User: The target is a LytTr DNA-binding domain protein from Eubacteriales, possibly just one domain of it: MKLFMNKNEKYEEPEVHMFFHKQTKEVEQVEKFVRSLSITIPAKYEDEIYKLYPTDIYYIETIDRRTYLYTASRVYESSENLLSLEKLLEAAGFIRVRKNCIINKYKLRSMMISKNSHIEAVLGNDEHIVVTRSYIAGIKEAFAR
The starting design is a 63-residue minibinder: MSRPKTEAEGYRRAVEAARAGEPPLAYYFEDGDTVTFPLVPGLEDDPAFWAAFDRELERRARQ

Structure prediction before any mutation:
């Protein structure tokens, strides 16, 4: 796939134009990702409602039936359940790593294996997220070409 | 050469190794009982990365 960049101050918002002969899997994946960038997720912090973009979120987990959205600076609460957020954010690169946690694969910095086969995902903000072994196949599929 | 002492050093060395075209085993690192597998931006879909990760998981399961 070729990329052409056209920087001009006339653009108030970035535009993406796709020119293609066939609707290949690669073309479909790019289209889905670009569409996902306009999604906003309502998020509560200190009794106020904010809107987050998928790129703001490192990971999402459920603790005691409450769903939390982890960003670089804050932890927000969502009224959506984890299953709904997983479906909504799949095209934005969110993947399930254990029963109660999804991560943004574009924030993943490394994978770690320690004693007793303990597995962690290390994110770009230095968060260490425990990964259940049974979810490894899905993580690999998310990075498959 | 000595193994990296910090996660940040290990990540930096992995990026340089991948850019130099070195094999995937050259850019993971160990610290005690922990093995870290850095994802190199732009090369994260390399099947050799996950093959090395799986091999280590299998090795530990045989203990």
């Amino acid at each position: 796939m070729k990329l052409f960049m056209n920087k001009n101050e006339k653009y108030e918002e970035p535009e993406v134009h796709m020119f293609f002969h066939k609707q290949t899997k690669e073309v479909e994946q790019v289209e889905k990702f670009v569409r996902s960038l306009s999604i906003t997720i309502p998020a509560k912090y200190e009794d106020e409602i904010y809107k987050l973009y998928p790129t703001d979120i490192y990971y999402i987990e459920t603790i005691d039936r409450r769903t939390y959205l982890y960003t670089a600076s804050r932890v927000y609460e969502s009224s959506e359940n984890l299953l709904s957020l997983e479906k909504l954010l799949e095209a934005a690169g969110f993947i399930r790593v254990r029963k109660n946690c999804i991560i943004n694969k574009y924030k993943l910095r490394s994978m770690m294996i320690s004693k007793n086969s303990h597995i962690e995902a290390v994110l770009g903000n230095d968060e260490h997220i425990v990964v259940t072994r049974s979810y490894i196949a899905g993580i690999k599929e998310a990075f498959a070409r | 050469m000595s193994r990296p002492k910090t996660e940040a050093e290990g990540y930096r060395r992995a990026v340089e190794a991948a850019r130099a075209g070195e094999p995937p085993l050259a850019y993971y690192f160990e610290d005690g009982d922990t093995v870290t597998f850095p994802l190199v931006p732009g090369l994260e879909d390399d099947p050799a990365f996950w093959a090395a990760f799986d091999r280590e998981l299998e090795r530990r399961a045989r203990q």
Where does it sit?

Reply: It lies along the target's strand from Leu108 to Lys115 and reaches a helix bearing Ile136, Lys140 and Phe143. The binder's second strand pairs with that strand, with its helices and loops alongside. Every residue numbered above 100 is the target's, and the others are the binder's. All structures and outcomes are computed, not measured, with each effect judged by comparing predicted interfaces.

User: What does the first trial, L39N, do in the loop after the binder's second strand?

Reply: L39N comes out far behind the starting design in the prediction. Leu39 rests against the target's Leu108, Arg109, Ser110 and Phe143, and its backbone hydrogen-bonds to Arg109. With Asn, the model cannot place the binder reliably. A polar amide probably suits this largely oily patch poorly.

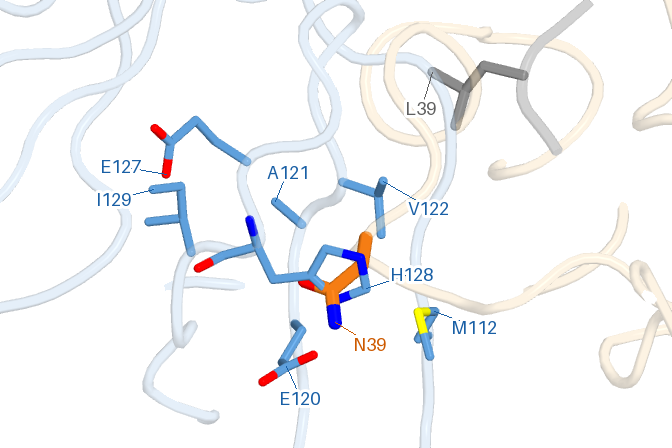
L39N, with the variant overlaid on the earlier pose, shows the old side chain in gray, the new in orange and target residues, including Met112, Val122 and Ile129, in blue. Dashes in these pictures mark polar contacts in a single prediction; a bond that most other predictions lack is treated as absent in the text.

User: And F37S, in the strand itself?

Reply: By the model, F37S is far less likely to bind. Phe37 makes a backbone hydrogen bond to Met111 and lays its ring against Ile113. The Ser variant has no dependable pose, plausibly because a hydroxyl now occupies a hydrophobic spot. The starting design remains the current lead.

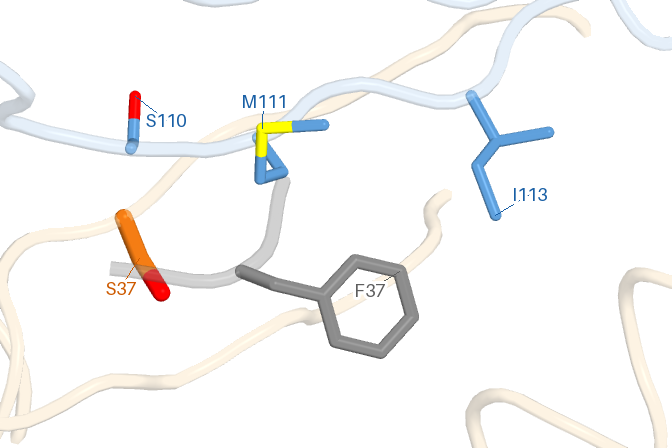
F37S is superimposed on the earlier pose beside the target's Ser110, Met111 and Ile113.

User: How about two loop changes together, D33N/E44V?

Reply: The pair comes out ahead in the prediction and becomes the current lead. Asp33 lies against Lys115, whereas Asn33 only grazes it. Val44 meets Phe143 as Glu44 does, but offers the ring a nonpolar neighbor. Elsewhere, Val35 gains contact with Ile113 and Leu39 with Met111, while Trp50 loses Met111. This trial alone cannot say which change helps.

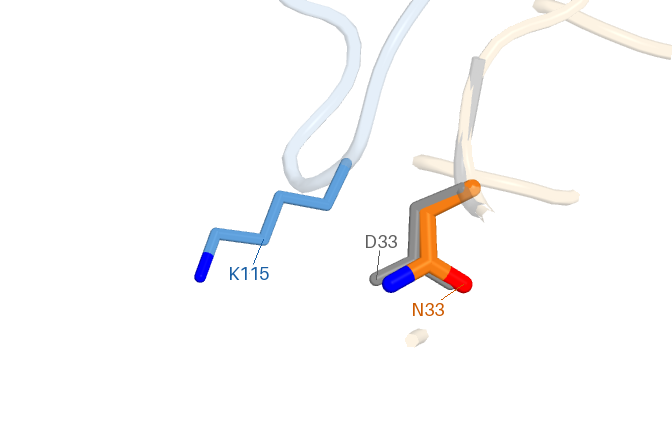
D33N is shown with the target's Lys115.

User: What happens with Y11E, in the first helix?

Reply: It falls behind the current lead in the prediction. Tyr11 leans on Arg109, while Glu11 makes no lasting contact with the target. Opposite charges might seem a natural match, but no salt bridge appears. The broad ring seems to support the arginine in a way the carboxylate does not.

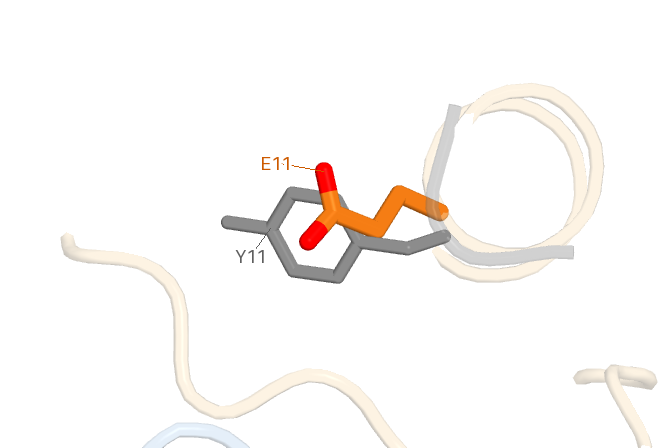
Y11E is shown with the old binder overlaid on the new pose and no target residue near enough to draw.

User: What about P38Y/F53Y, in the strand and the second helix?

Reply: The prediction puts it about level with the current lead, so neither change is kept. Tyr38 settles against Ser110, which Pro38 only brushes. Tyr53 retains Phe53's contacts with Met111 and Ile113 but loses Ile136, and the salt bridge from Glu7 to Arg109 goes too. Gains and losses may cancel, or each may matter little.

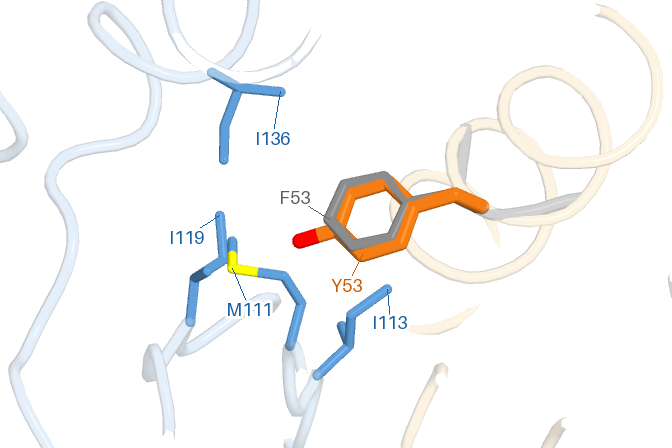
F53Y appears among the target's Met111, Ile113, Ile119 and Ile136.

User: D54E lengthens an acid in the second helix. How does it fare?

Reply: D54E is less likely to bind, by the model. Both Asp54 and Glu54 form a salt bridge with Lys140, so charge pairing does not explain it. Val35 loses its packing on Ile113 and Arg60 on Ser114, which suggests the longer side chain slightly shifts how the binder sits.

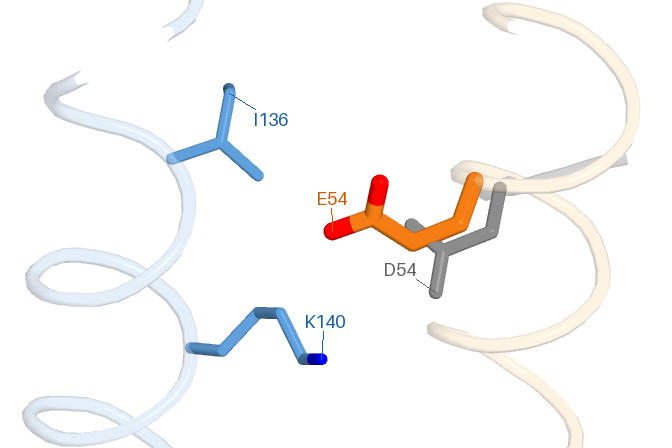
D54E is drawn with the target's Ile136 and Lys140.

User: And Q63R, at the binder's C-terminus?

Reply: Q63R makes no real difference to the prediction and is not carried forward. Gln and Arg alike just skim Asn116, so the added charge appears to have little to act on.

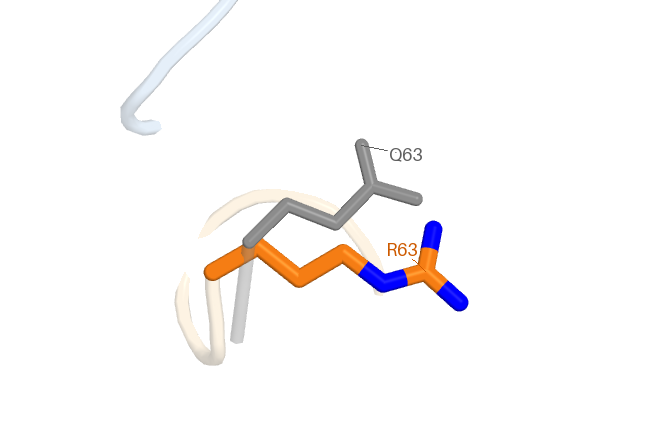
Q63R is shown with no target residue in drawing range.

User: What does E56Q do in the second helix?

Reply: By the model, E56Q is more likely to bind, and it joins D33N/E44V in the current lead. Glu56 and Gln56 both have only a glancing contact with Ile113, and the one gain is elsewhere, between Glu7 and Met112. Removing a charge beside a hydrophobic residue may help, though the contacts do not establish why.

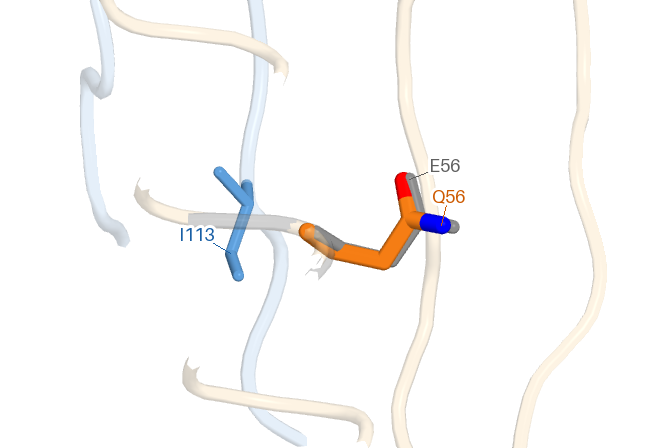
E56Q is pictured next to the target's Ile113.

User: How does L39F compare?

Reply: It roughly ties in the prediction, so Leu stays. Phe39 keeps the contacts with Leu108, Ser110, Met111 and Phe143 and the backbone bond to Arg109, though it no longer packs against that arginine. Taken with L39N, this suggests the position needs hydrophobic bulk but allows some freedom of shape.

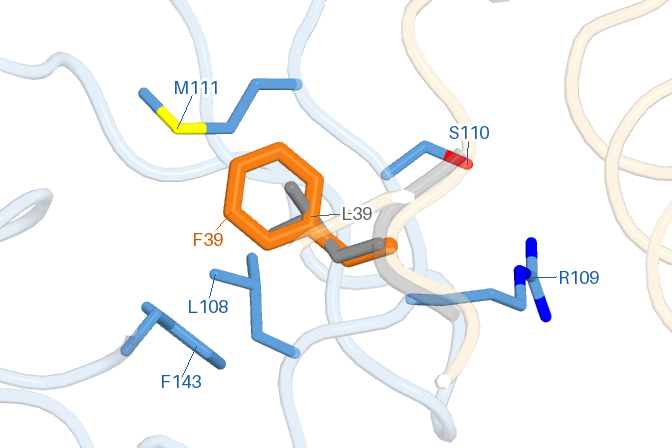
L39F is surrounded by the target's Leu108, Arg109, Ser110, Met111 and Phe143.

User: N33D restores the starting residue. What follows?

Reply: The predicted result is essentially unchanged, and the current lead keeps Asn33. Either residue merely grazes Ile113, Ser114 and Lys115. That points to E44V as the likelier source of the earlier gain, although the comparison now includes Gln56.

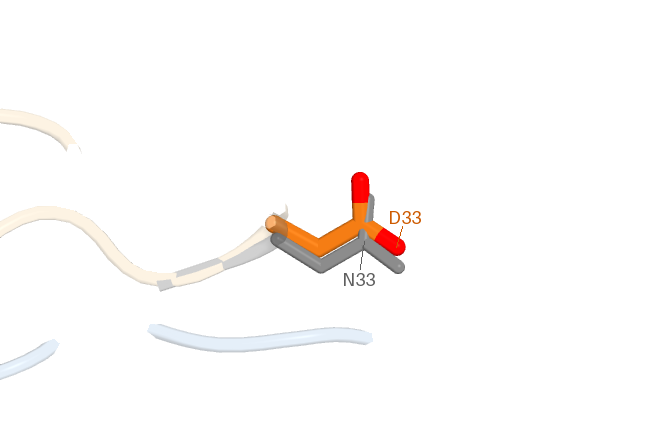
N33D appears without any target residue close enough to draw.

User: What about F37I?

Reply: F37I comes out behind in the prediction. The backbone bond to Met111 survives, but Ile37 lacks the ring's contact with Ile113, and Glu7 stops packing against Ser110, Met112 and Val122. Being hydrophobic seems insufficient here without the reach and shape of Phe.

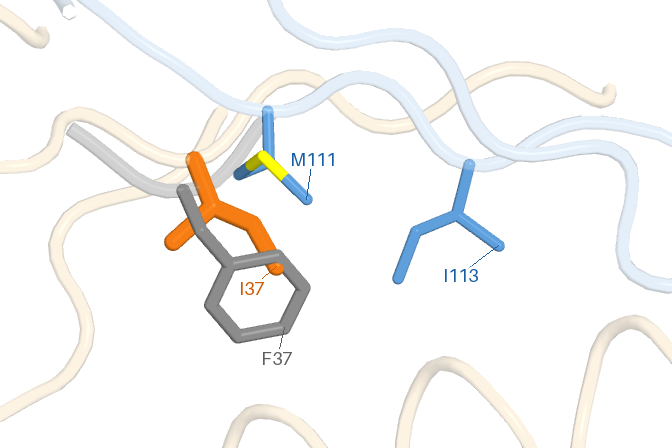
F37I is shown beside the target's Met111 and Ile113.

User: And L39F/A52E, which includes a change in the second helix?

Reply: This combination is less likely to bind than the current lead, by the model. Phe39 makes the same contacts as it does alone, and neither Ala52 nor Glu52 steadily touches the target. Glu7 again loses its packing. Since L39F alone is neutral, A52E or the pairing is implicated, presumably through an indirect effect.

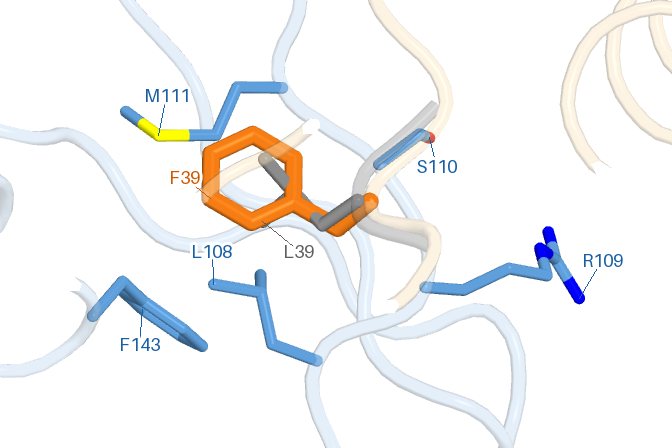
L39F is drawn against the target's Leu108, Arg109, Ser110, Met111 and Phe143.

User: How does A26F/R60L do, in a loop and the second helix?

Reply: The prediction places it behind. Position 26 stays off the target with either residue, and Leu60 preserves Arg60's contacts with Ile113 and Ser114 and its backbone bond to Asn116. Glu7 loses Met112, and Val35 loses its packing on Ile113. Contacts at the changed positions offer no explanation, and neither change can be singled out.

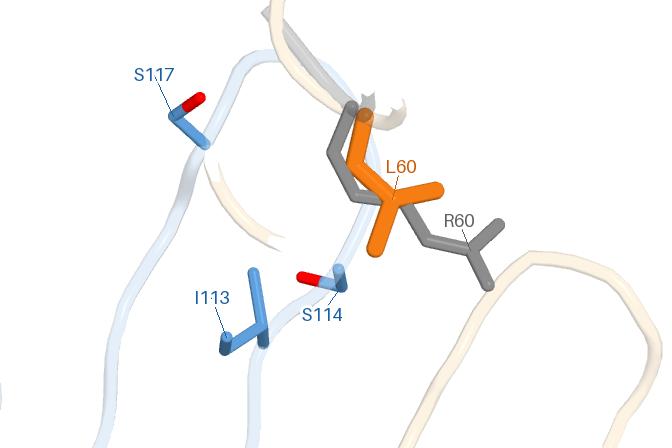
R60L is pictured with the target's Ile113, Ser114 and Ser117.

User: F37Y adds a hydroxyl to the ring. What is the result?

Reply: F37Y comes out far behind in the prediction. Tyr37 still makes the backbone bond to Met111, but neither it nor Val35 packs against Ile113. The hydroxyl may crowd the site or be buried without a partner, echoing the polar Ser at this position.

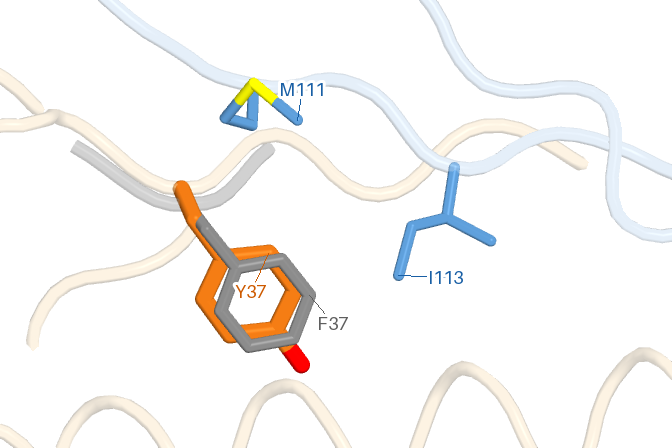
F37Y appears alongside the target's Met111 and Ile113.

User: And F37A?

Reply: By the model, F37A is less likely to bind, though the drop is smaller than with Ser or Tyr. Ala37 keeps the backbone bond to Met111 and gives up the Ile113 contact, while Leu57 loses Arg133. Apparently, losing the ring is costly and introducing a polar group is costlier still.

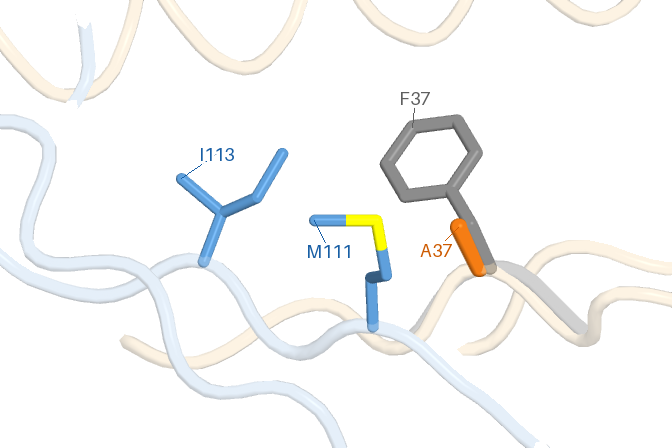
F37A is shown near the target's Met111 and Ile113.

User: What happens with F37H/W50T, in the strand and the second helix?

Reply: It trails the current lead by a wide margin in the prediction. Phe37's contact with Ile113 and Trp50's with Lys140 and Phe143 give way to a complex the model cannot settle on. Two large aromatics become smaller, more polar residues, which likely erodes the hydrophobic contact, but their separate effects are unknown.

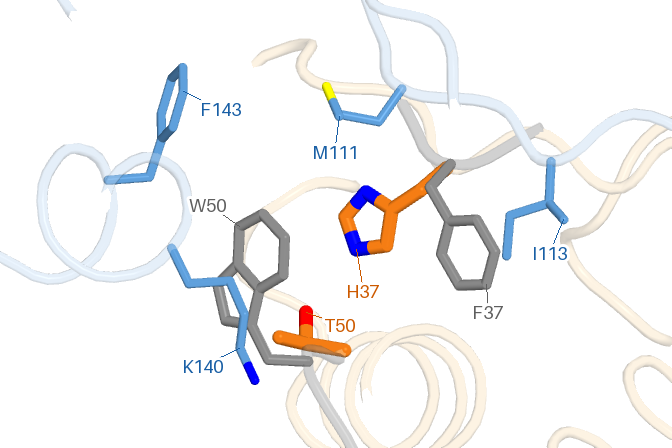
F37H/W50T is drawn with the target's Met111, Ile113, Lys140 and Phe143.

User: What about V35M/F37E, both in the strand?

Reply: That variant is much less likely to bind, by the model. Val35 and Phe37 both pair with the target's backbone and touch Ile113, and with Met and Glu no reliable pose emerges. A charge at 37 would fit the trouble seen with polar residues there, though Met35 may contribute.

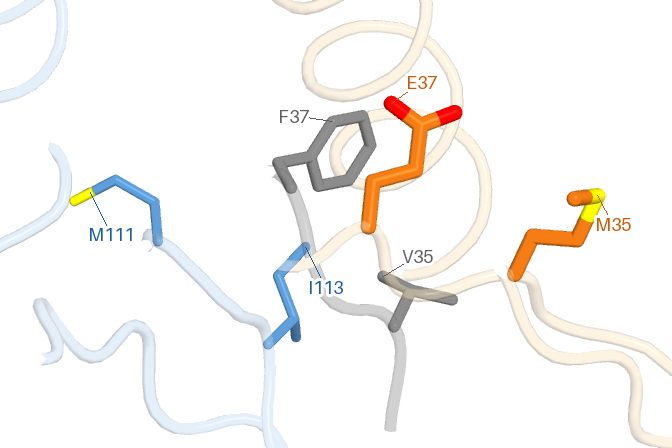
V35M/F37E is pictured beside the target's Met111 and Ile113.

User: How does N33R/P38I fare?

Reply: It lands far behind in the prediction. Arg33 brings a positive charge near Lys115, where Asn33 is neutral. Ile38, like Pro38, hardly meets Arg109 and Ser110, and Glu7 loses its packing. Repulsion is a plausible cause, but replacing proline could also loosen the strand, and the two effects are not separated.

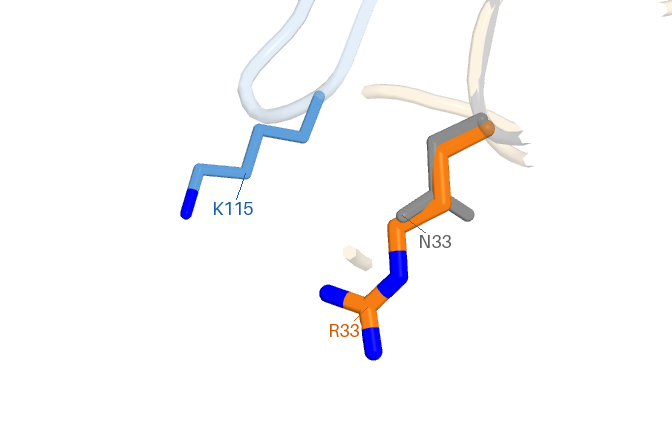
N33R is shown with the target's Lys115.

User: And T34V/V35F, side by side in the strand?

Reply: By the model, the pair is less likely to bind. Val34 touches Met112 as Thr34 does. Phe35 keeps the backbone bond to Ile113 but loses Val35's packing against it, and Glu7 loses Met112. The ring may fit less well than compact valine, although neither change is tried alone.

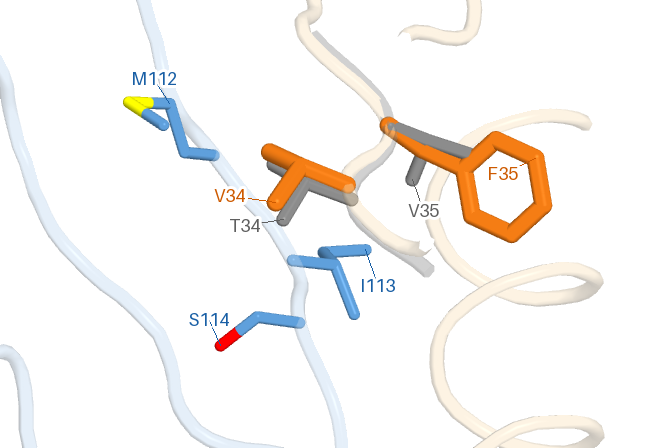
T34V/V35F appears with the target's Met112, Ile113 and Ser114.

User: Which design is best overall?

Reply: The one carrying D33N/E44V/E56Q, which comes out far ahead of the start in the prediction and has a confidently modelled interface: MSRPKTEAEGYRRAVEAARAGEPPLAYYFEDGNTVTFPLVPGLVDDPAFWAAFDRQLERRARQ

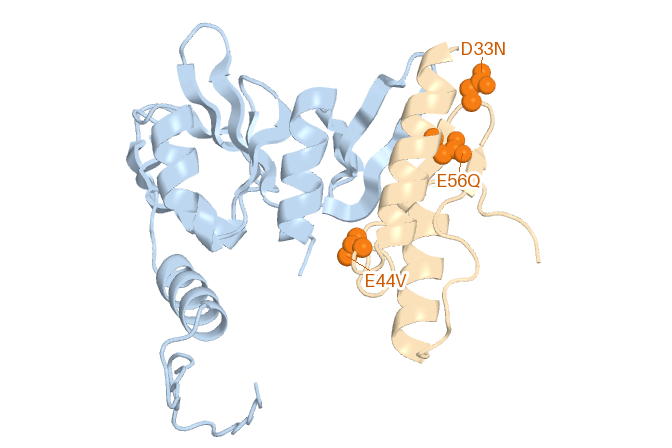
The whole final complex shows the target in pale blue and the binder in pale orange, with side chains that differ from the start as orange spheres.

User: So what does this target want from a binder?

Reply: The predictions favor a strand that pairs with the target's backbone, from Val35 to Ile113, Phe37 to Met111 and the adjoining Leu39 to Arg109, backed by well-fitting hydrophobic side chains. Position 37 prefers Phe to every alternative tried, while 39 accepts Leu or Phe. Compact Val at 35 and nonpolar Val at 44, against Phe143, also look suitable, though neither is isolated.

In the modelled complex, Trp50, Phe53 and Leu57 extend that hydrophobic face over Phe143, Ile136 and Ile113. Around it, Glu7, Asp54 and Glu58 form salt bridges with Arg109, Lys140 and Arg133, respectively. The predictions prefer Tyr to Glu at 11, Asp to Glu at 54 and neutral Gln to Glu at 56, and are indifferent between Gln and Arg at 63.

They argue most strongly against polar side chains at 37 and 39, even one hydroxyl added to the Phe37 ring, and more tentatively against a positive charge at 33, beside Lys115.